Designing a minibinder against BetI

The target is the HTH-type transcriptional regulator BetI from Pseudovibrio.

Target sequence: MDTTADHILDAVERLICIDSQRKLTIDAVAAEAGMSKGGVLYNFRSKQELLLGVIRRAVSDFRTTTYALSDTLREQGAACPTLRASFQIYRDYREKAAPITLFALAAREPELVAEFQEMSAEIGQAISTEVNDPILGHMCELIVDGLYYRQAMQVKVHSTGEIDELIDRVLEITSQNSLHDGLKAEAGN

Starting binder, the first template: MSKLSPRRFGIINILFLISRAIDFAREHGIDPKEALKSFARIYARNTGDASADDVDELFNDDDDD

Here is the predicted structure of the unmutated complex.
């Protein structure tokens, strides 16, 4: 915990993730953080700013985790490292508690998702640039988004084994069409 | 150390759903509140986390803070 703001946001995260359907209050945040209501309000002027702070921090951590893993995979010689990182995070974070109260917040503050949408577009573009075929790149973006969405909505159409086979096939195809030196598919050698 | 936790990933999960609901509402000329409520109801049904009435209660205005 690096700052007073981070301490407060940690308390918010505990509250919304433990009782996912409860509306957030400044009084509950203050109690959970062991602070006065005034101390919380000095750092975050409203409930909406608290939740936006939580969202911004989560988006930043997701971006950082994705690119750190992508960098590691690239250093290990993997083709399409950002695509691979996205699939690995998908697998590693299955069935996590989700704060349903954020749906209601978004009805009041629809712009709260702007940073998430910007991050999603950024990662999608990074994935696209890892293959030499822009249509394949767009297909990979859609597949990644679809897997994350279906996991988030907990749609159980396919078994874990079927999803793993899909991921393996996508990685096989993209490795044959990567811009990585070891697995070039574009030009004759 | 700033590391993605299961709790923070839960927030990311909900953002995937919220983002899609808002885009869906815009694409179809639907009130974003109604689209968000519908997505929340589907999520609650799939997870068993809440009833449809519990979801509806979350969307009632609350100015207590």
């Amino acid at each position: 915990m690096d700052t007073t703001a981070d301490h407060i946001l940690d308390a918010v995260e505990r509250l919304i993730c433990i009782d996912s359907q409860r509306k957030l209050t400044i009084d509950a945040v203050a109690a959970e953080a062991g602070m006065s209501k005034g101390g919380v309000l000095y750092n975050f002027r409203s409930k909406q700013e608290l939740l936006l702070g939580v969202i911004r921090r989560a988006v930043s951590d997701f971006r950082t985790t994705t690119y750190a893993l992508s960098d590691t995979l690239r250093e290990q010689g993997a083709a399409c490292p950002t695509l691979r990182a996205s699939f690995q995070i998908y697998r590693d974070y299955r069935e996590k508690a989700a704060p349903i109260t954020l749906f209601a917040l978004a009805a009041r503050e629809p712009e709260l998702v702007a940073e998430f949408q910007e991050m999603s577009a950024e990662i999608g573009q990074a994935i696209s640039t890892e293959v030499n075929d822009p249509i394949l790149g767009h297909m990979c973006e859609l597949i990644v988004d679809g897997l994350y969405y279906r996991q988030a909505m907990q749609v159980k159409v396919h078994s874990t084994g079927e999803i793993d086979e899909l991921i393996d096939r996508v990685l096989e195809i993209t490795s044959q069409n990567s811009l990585h030196d070891g697995l070039k598919a574009e030009a004759g050698n | 150390m700033s590391k993605l936790s299961p709790r923070r990933f839960g927030i990311i999960n909900i953002l995937f759903l919220i983002s899609r609901a808002i885009d869906f509402a815009r694409e179809h000329g639907i009130d974003p509140k109604e689209a968000l409520k519908s997505f929340a109801r589907i999520y609650a049904r799939n997870t068993g986390d809440a009833s449809a009435d519990d979801v509806d209660e979350l969307f009632n205005d609350d100015d207590d803070d």

All structures here are computed, and every verdict on binding is a prediction drawn from a modeled interface, not a measurement.

Do the binder mutations R to N at position 7 and I to L at position 14 weaken or strengthen its grip on the target?

Result: They are predicted to weaken it. The long R7 side chain lies against target E13, R14 and C17, whereas the shorter asparagine reaches only C17. L14 keeps target A98, L102 and F103 but loses P99. Reduced coverage may explain the decline, though neither mutation is tested alone.

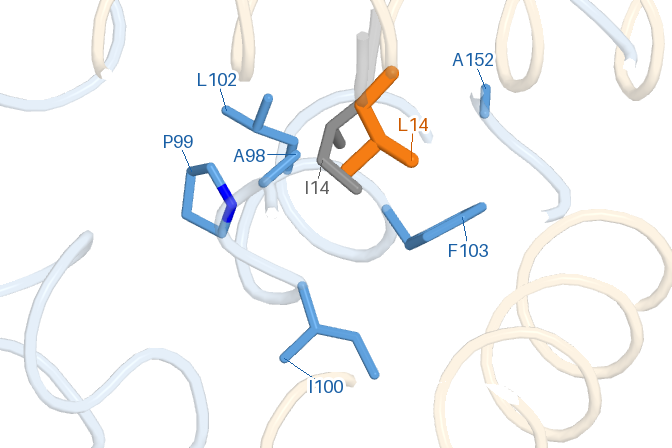
I to L at position 14 beside target A98, P99, L102 and F103, with the old side chain gray, the new one orange and target residues blue. In every panel, a dashed line is a polar contact in that particular model; the text counts only contacts that most of the models share.

Up, down or flat: binding after L to F at position 4 and R to P at position 8?

Result: Down, in the prediction. Binder R8 forms salt bridges with target D10, E13 and D61, while proline, uncharged and awkward in a helix, makes no lasting contact. In the binder's opening loop, F4 keeps target T65 but trades D61, F62 and Y93 for L69 and D92. Either disruption could be costly.

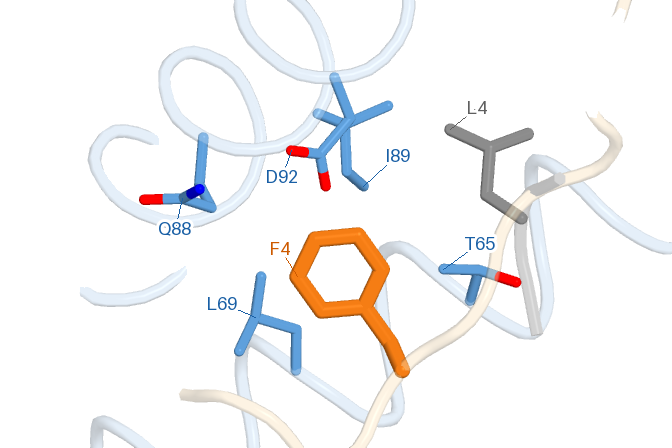
L to F at position 4 near target T65, L69 and D92, with the old binder overlaid on the new pose.

Is the variant with F to I at position 16 and L to T at position 58 a stronger or weaker binder than the template?

Result: Neither, it is predicted to be about on par. In the binder's first helix, I16 keeps target F116 and Y148 and adds Y149 and A152, so this aromatic patch seems not to need a ring opposite it. In the third helix, T58 retains target I100 and adds T101. The template stays.

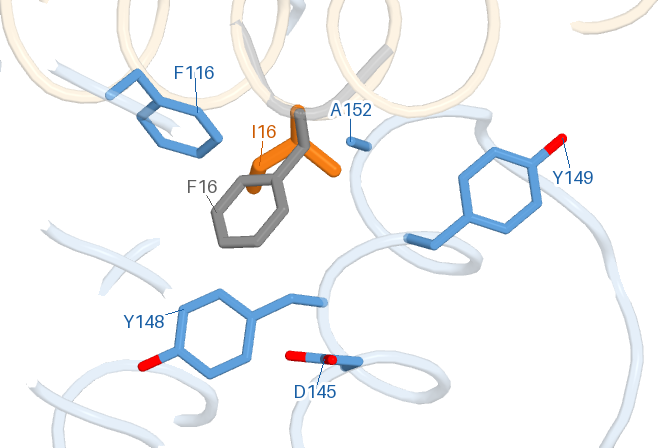
F to I at position 16 among target F116, Y148, Y149 and A152.

What would you expect L to P at position 4, L to I at position 15 and N to E at position 46 to do to binding?

Result: Probably weaken it greatly. P4 touches only target T65, giving up D61, F62 and the backbone hydrogen bond to Y93. Binder N46 donates a hydrogen bond to the backbone of target M153, which glutamate cannot do. I15 keeps target I55 and F116 and adds V113, so the other mutations look the likelier causes.

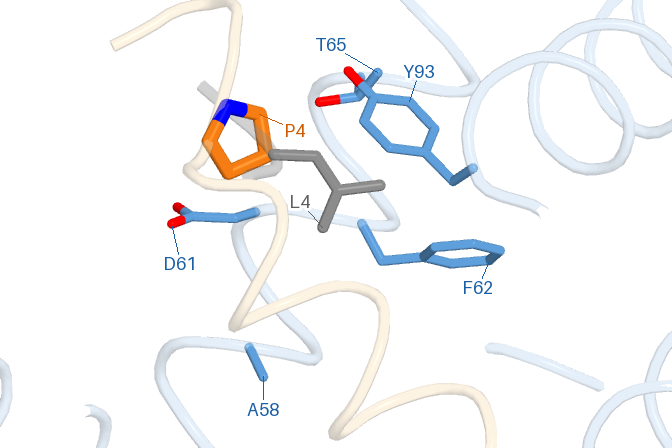
L to P at position 4 beside target D61, F62, T65 and Y93.

Would the variant with L to Y at position 17 and F to P at position 59 be preferred over the template?

Result: No, the template is predicted to bind better. Binder F59 rests its ring on a nonpolar patch of target F103, A104 and A107, while proline only grazes the target and may distort the third helix. The bulkier Y17 keeps target F103, Y149 and M153 but loses A152.

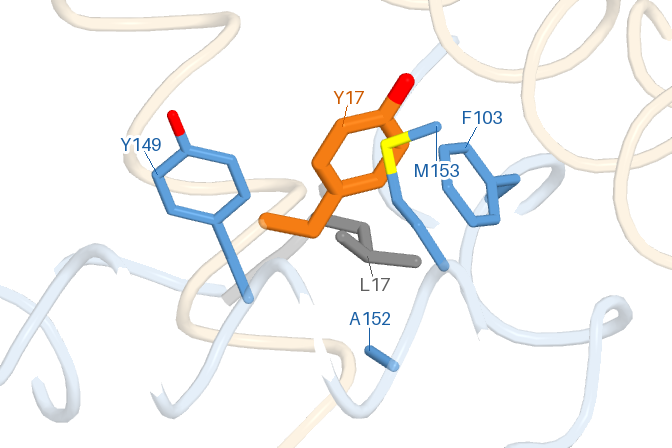
L to Y at position 17 beside target F103, Y149, A152 and M153.

Do L to F at position 4 and L to Y at position 58 loosen or tighten the binder's hold?

Result: They loosen it in the model. This time F4 preserves all of leucine's contacts. Y58 keeps target I100, adds Q21 and T101, and hydrogen bonds to S20, while binder D49 loses its backbone hydrogen bond to target Q21. These contacts do not readily explain the decline.

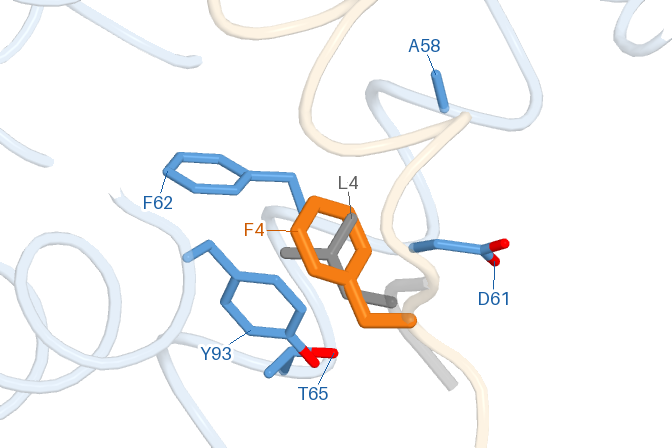
L to F at position 4 against target D61, F62, T65 and Y93.

Does binding rise, fall or stay flat after F to L at position 16, F to Y at position 39 and Y to N at position 43?

Result: Predicted binding stays about flat. L16 holds target F116 and Y148 and adds Y149, again managing without a ring. In the second helix, Y39 keeps target F103 and M153. N43 gives up tyrosine's spread over target A98, I100, A152 and M153 for a hydrogen bond to the A152 backbone, which may compensate.

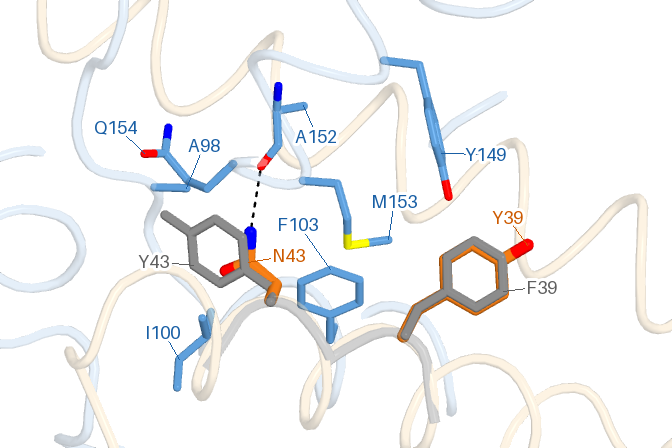
Y to N at position 43 and F to Y at position 39 near target I100, F103, A152 and M153.

With F to M at position 9, F to I at position 16 and D to E at position 54, is the binder stronger or weaker than the template?

Result: Stronger, by prediction. M9 keeps target F62, Y93 and Y148 while releasing I89 and K96, and its flexible chain may settle among those rings more easily than phenylalanine. I16 again adds target Y149 and A152. The longer E54 lies against target Q21, which aspartate only brushes. No mutation can be credited alone, and all three carry forward in the new template.

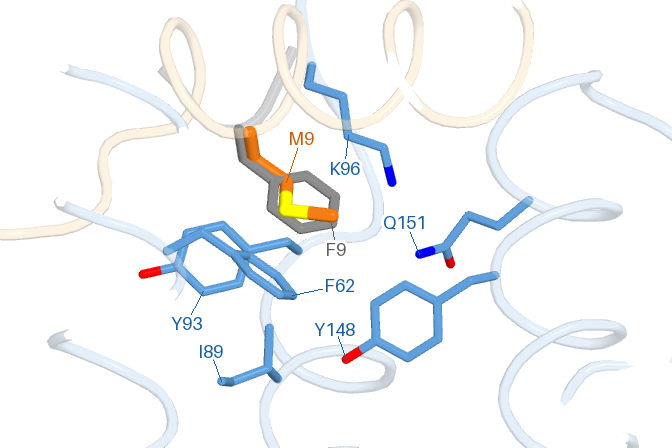
F to M at position 9 among target F62, I89, Y93, K96 and Y148.

What, if anything, should D to I at position 61 and D to E at position 65 do to binding strength?

Result: Probably nothing. Binder D61 gives up a salt bridge with target K23, binder D65 leaves target K47, and neither replacement finds a lasting partner. Both sit in the binder's acidic tail, whose exposed contacts appear to contribute little.

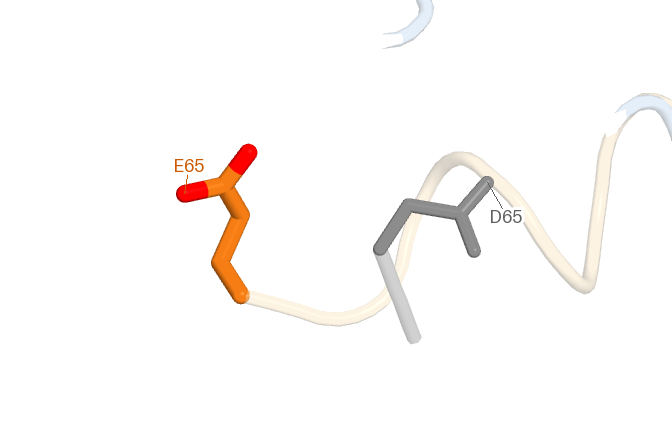
D to E at position 65, with the old binder overlaid on the new pose and no target residue near enough to draw.

For engaging the target, would a variant with I to R at position 14, I to V at position 42 and F to Y at position 59 beat the template?

Result: No, the model favors the template. R14 reaches target A97 and I100 and hydrogen bonds to the A98 backbone, but it brings a charge beside L102 and F103, which may be costly. V42 still touches target M153. Y59 hydrogen bonds to the backbone of target F103 and A104 but loses A107.

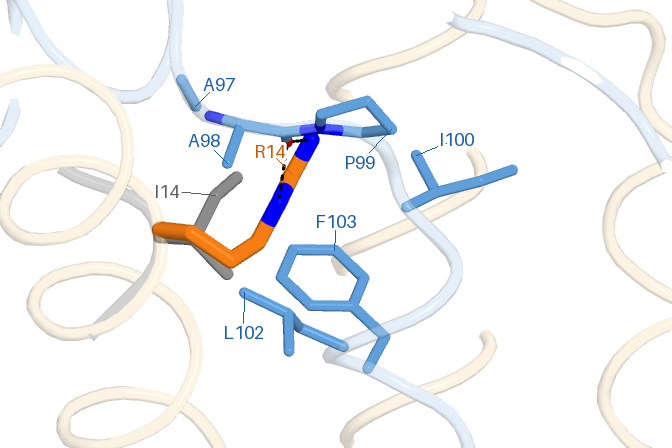
I to R at position 14 near target A97, A98, I100, L102 and F103.

Is the grip weakened or strengthened by R to N at position 20 and I to M at position 42?

Result: Neither, the predicted grip is essentially unchanged. N20 touches target Y149 as arginine does, and M42 meets target M153 as isoleucine does. Both positions seem tolerant, and the template stays.

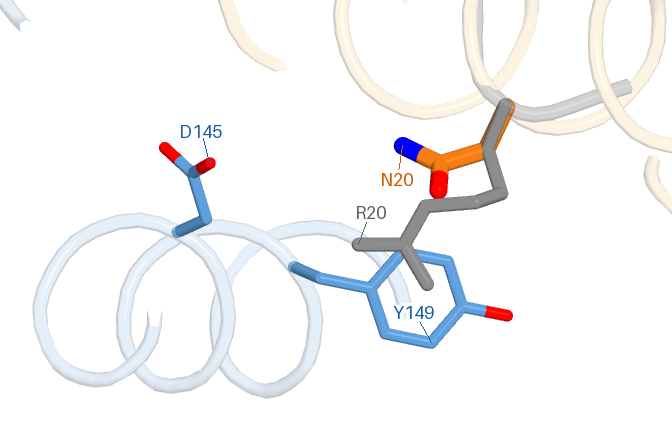
R to N at position 20 near target D145 and Y149.

Up, down or flat: binding after R to M at position 7 and F to Y at position 59?

Result: Down, as computed. M7 keeps target E13 and C17 and adds I18, but has no positive charge to complement E13. Y59 keeps target A107 and makes a backbone hydrogen bond to R108, yet leaves F103 and A104. Both variants with tyrosine here cover only part of the nonpolar patch, hinting that the added hydroxyl fits poorly.

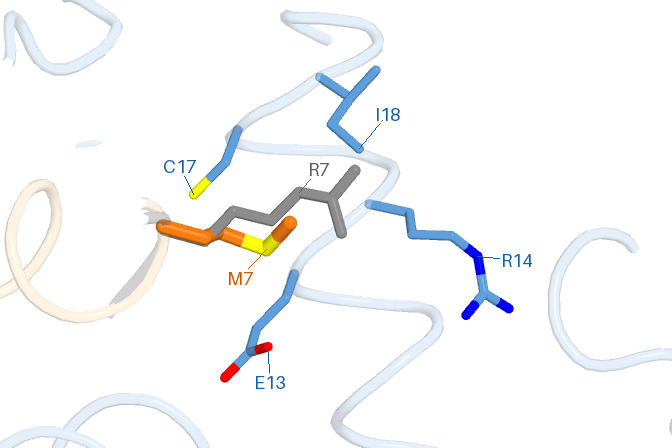
R to M at position 7 beside target E13, R14, C17 and I18.

Is the variant with P to R at position 6 and D to F at position 65 stronger or weaker than the template?

Result: Neither, the prediction puts them roughly level. R6 gains a hydrogen bond to the backbone of target D92, and F65 spreads over target I26, L41, S46, K47 and L50. Binder D49 and A50 lose target Q21, perhaps offsetting those gains. The template stays.

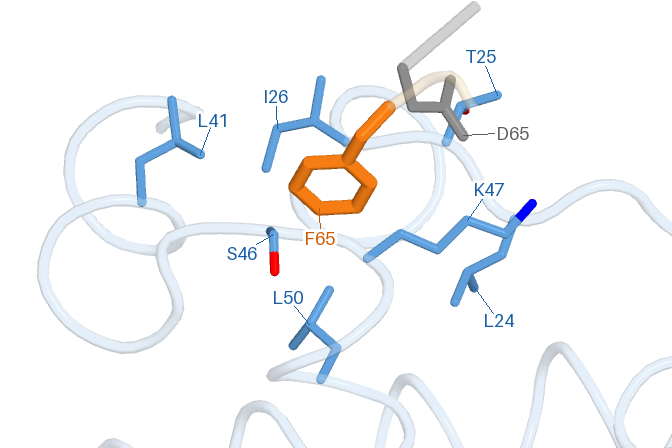
D to F at position 65 among target I26, L41, S46, K47 and L50.

What effect would you expect from L to Y at position 15, I to L at position 18 and F to H at position 59?

Result: Probably much weaker binding. Y15 adds target A106, L112 and V113 to I55 and F116, but its bulk may crowd this hydrophobic site. L18 loses target L102 and V113, and the more polar H59 has no lasting partner. Binder N46 also loses its hydrogen bond to target M153, so the damage is widespread.

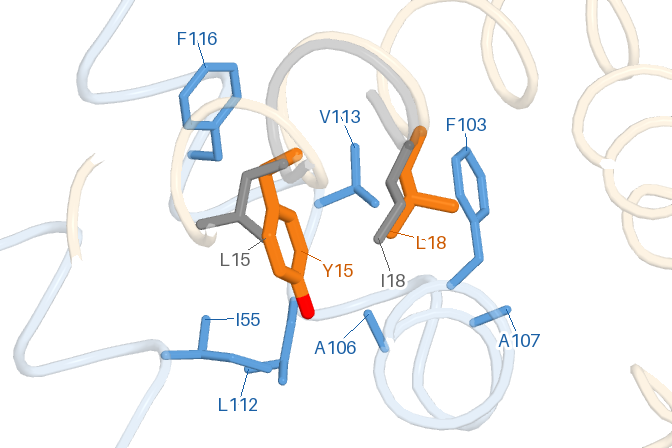
L to Y at position 15 and I to L at position 18 near target I55, F103, V113 and F116.

Would the variant with I to A at position 14 and I to E at position 42 be preferred over the template?

Result: Yes, it is predicted to bind better. A14 touches target A98 and L102 but no longer P99 or F103, while E42 maintains the contact with target M153. Nearby, binder P6 and M9 gain target K96, and binder I11 gains target E13. Alanine may let the first helix seat more comfortably than the larger residues do, but the mutations are not separated. Both are kept.

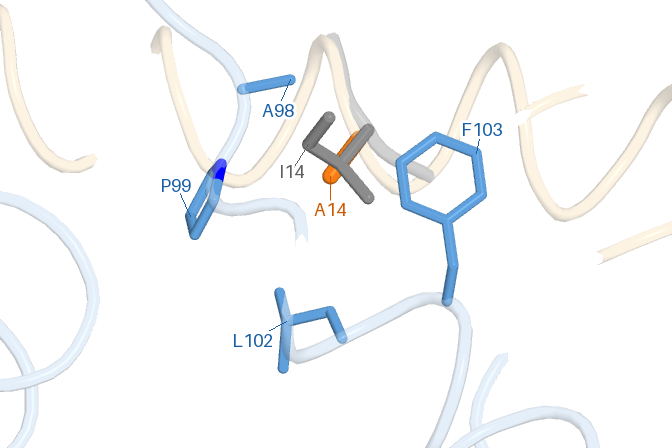
I to A at position 14 beside target A98, P99, L102 and F103.

This last variant is the best overall, with predicted binding far better than the start and a confidently modeled interface. It carries M9, A14, I16, E42 and E54.

Final binder: MSKLSPRRMGIINALILISRAIDFAREHGIDPKEALKSFAREYARNTGDASADEVDELFNDDDDD

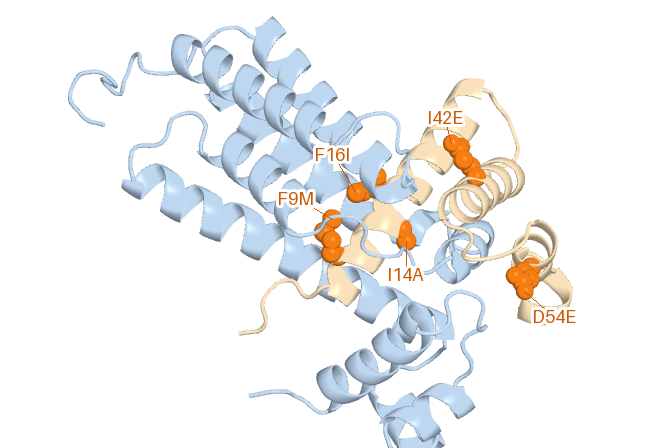
The final complex, with the target pale blue, the binder pale orange and side chains that differ from the start as orange spheres.

What does this target want from a binder?

The predictions favor a largely hydrophobic first helix, although every mutation was judged in combination with others. Binder I11, I12, L15, L17 and I18 cover nonpolar target residues including I55, F62, L102 and F103. The best design pairs these with flexible methionine at position 9, small alanine at 14 and branched isoleucine at 16. Near the start of the chain, the predictions favor L4 against target F62 and Y93, and arginines at 7 and 8 facing the acidic patch around target E13. Farther along, they favor a hydrogen bond donor at 46 for the target's M153 backbone, and phenylalanine at 59, since every variant replacing it fares worse.

Binder positions 20 and 42 and the acidic tail appear more forgiving. The predictions discourage proline at 4, 8 or 59, arginine at 14, and tyrosine at 15, 17, 58 or 59. Extra contacts alone are a poor guide, as several bulkier side chains touch more of the target with no predicted gain.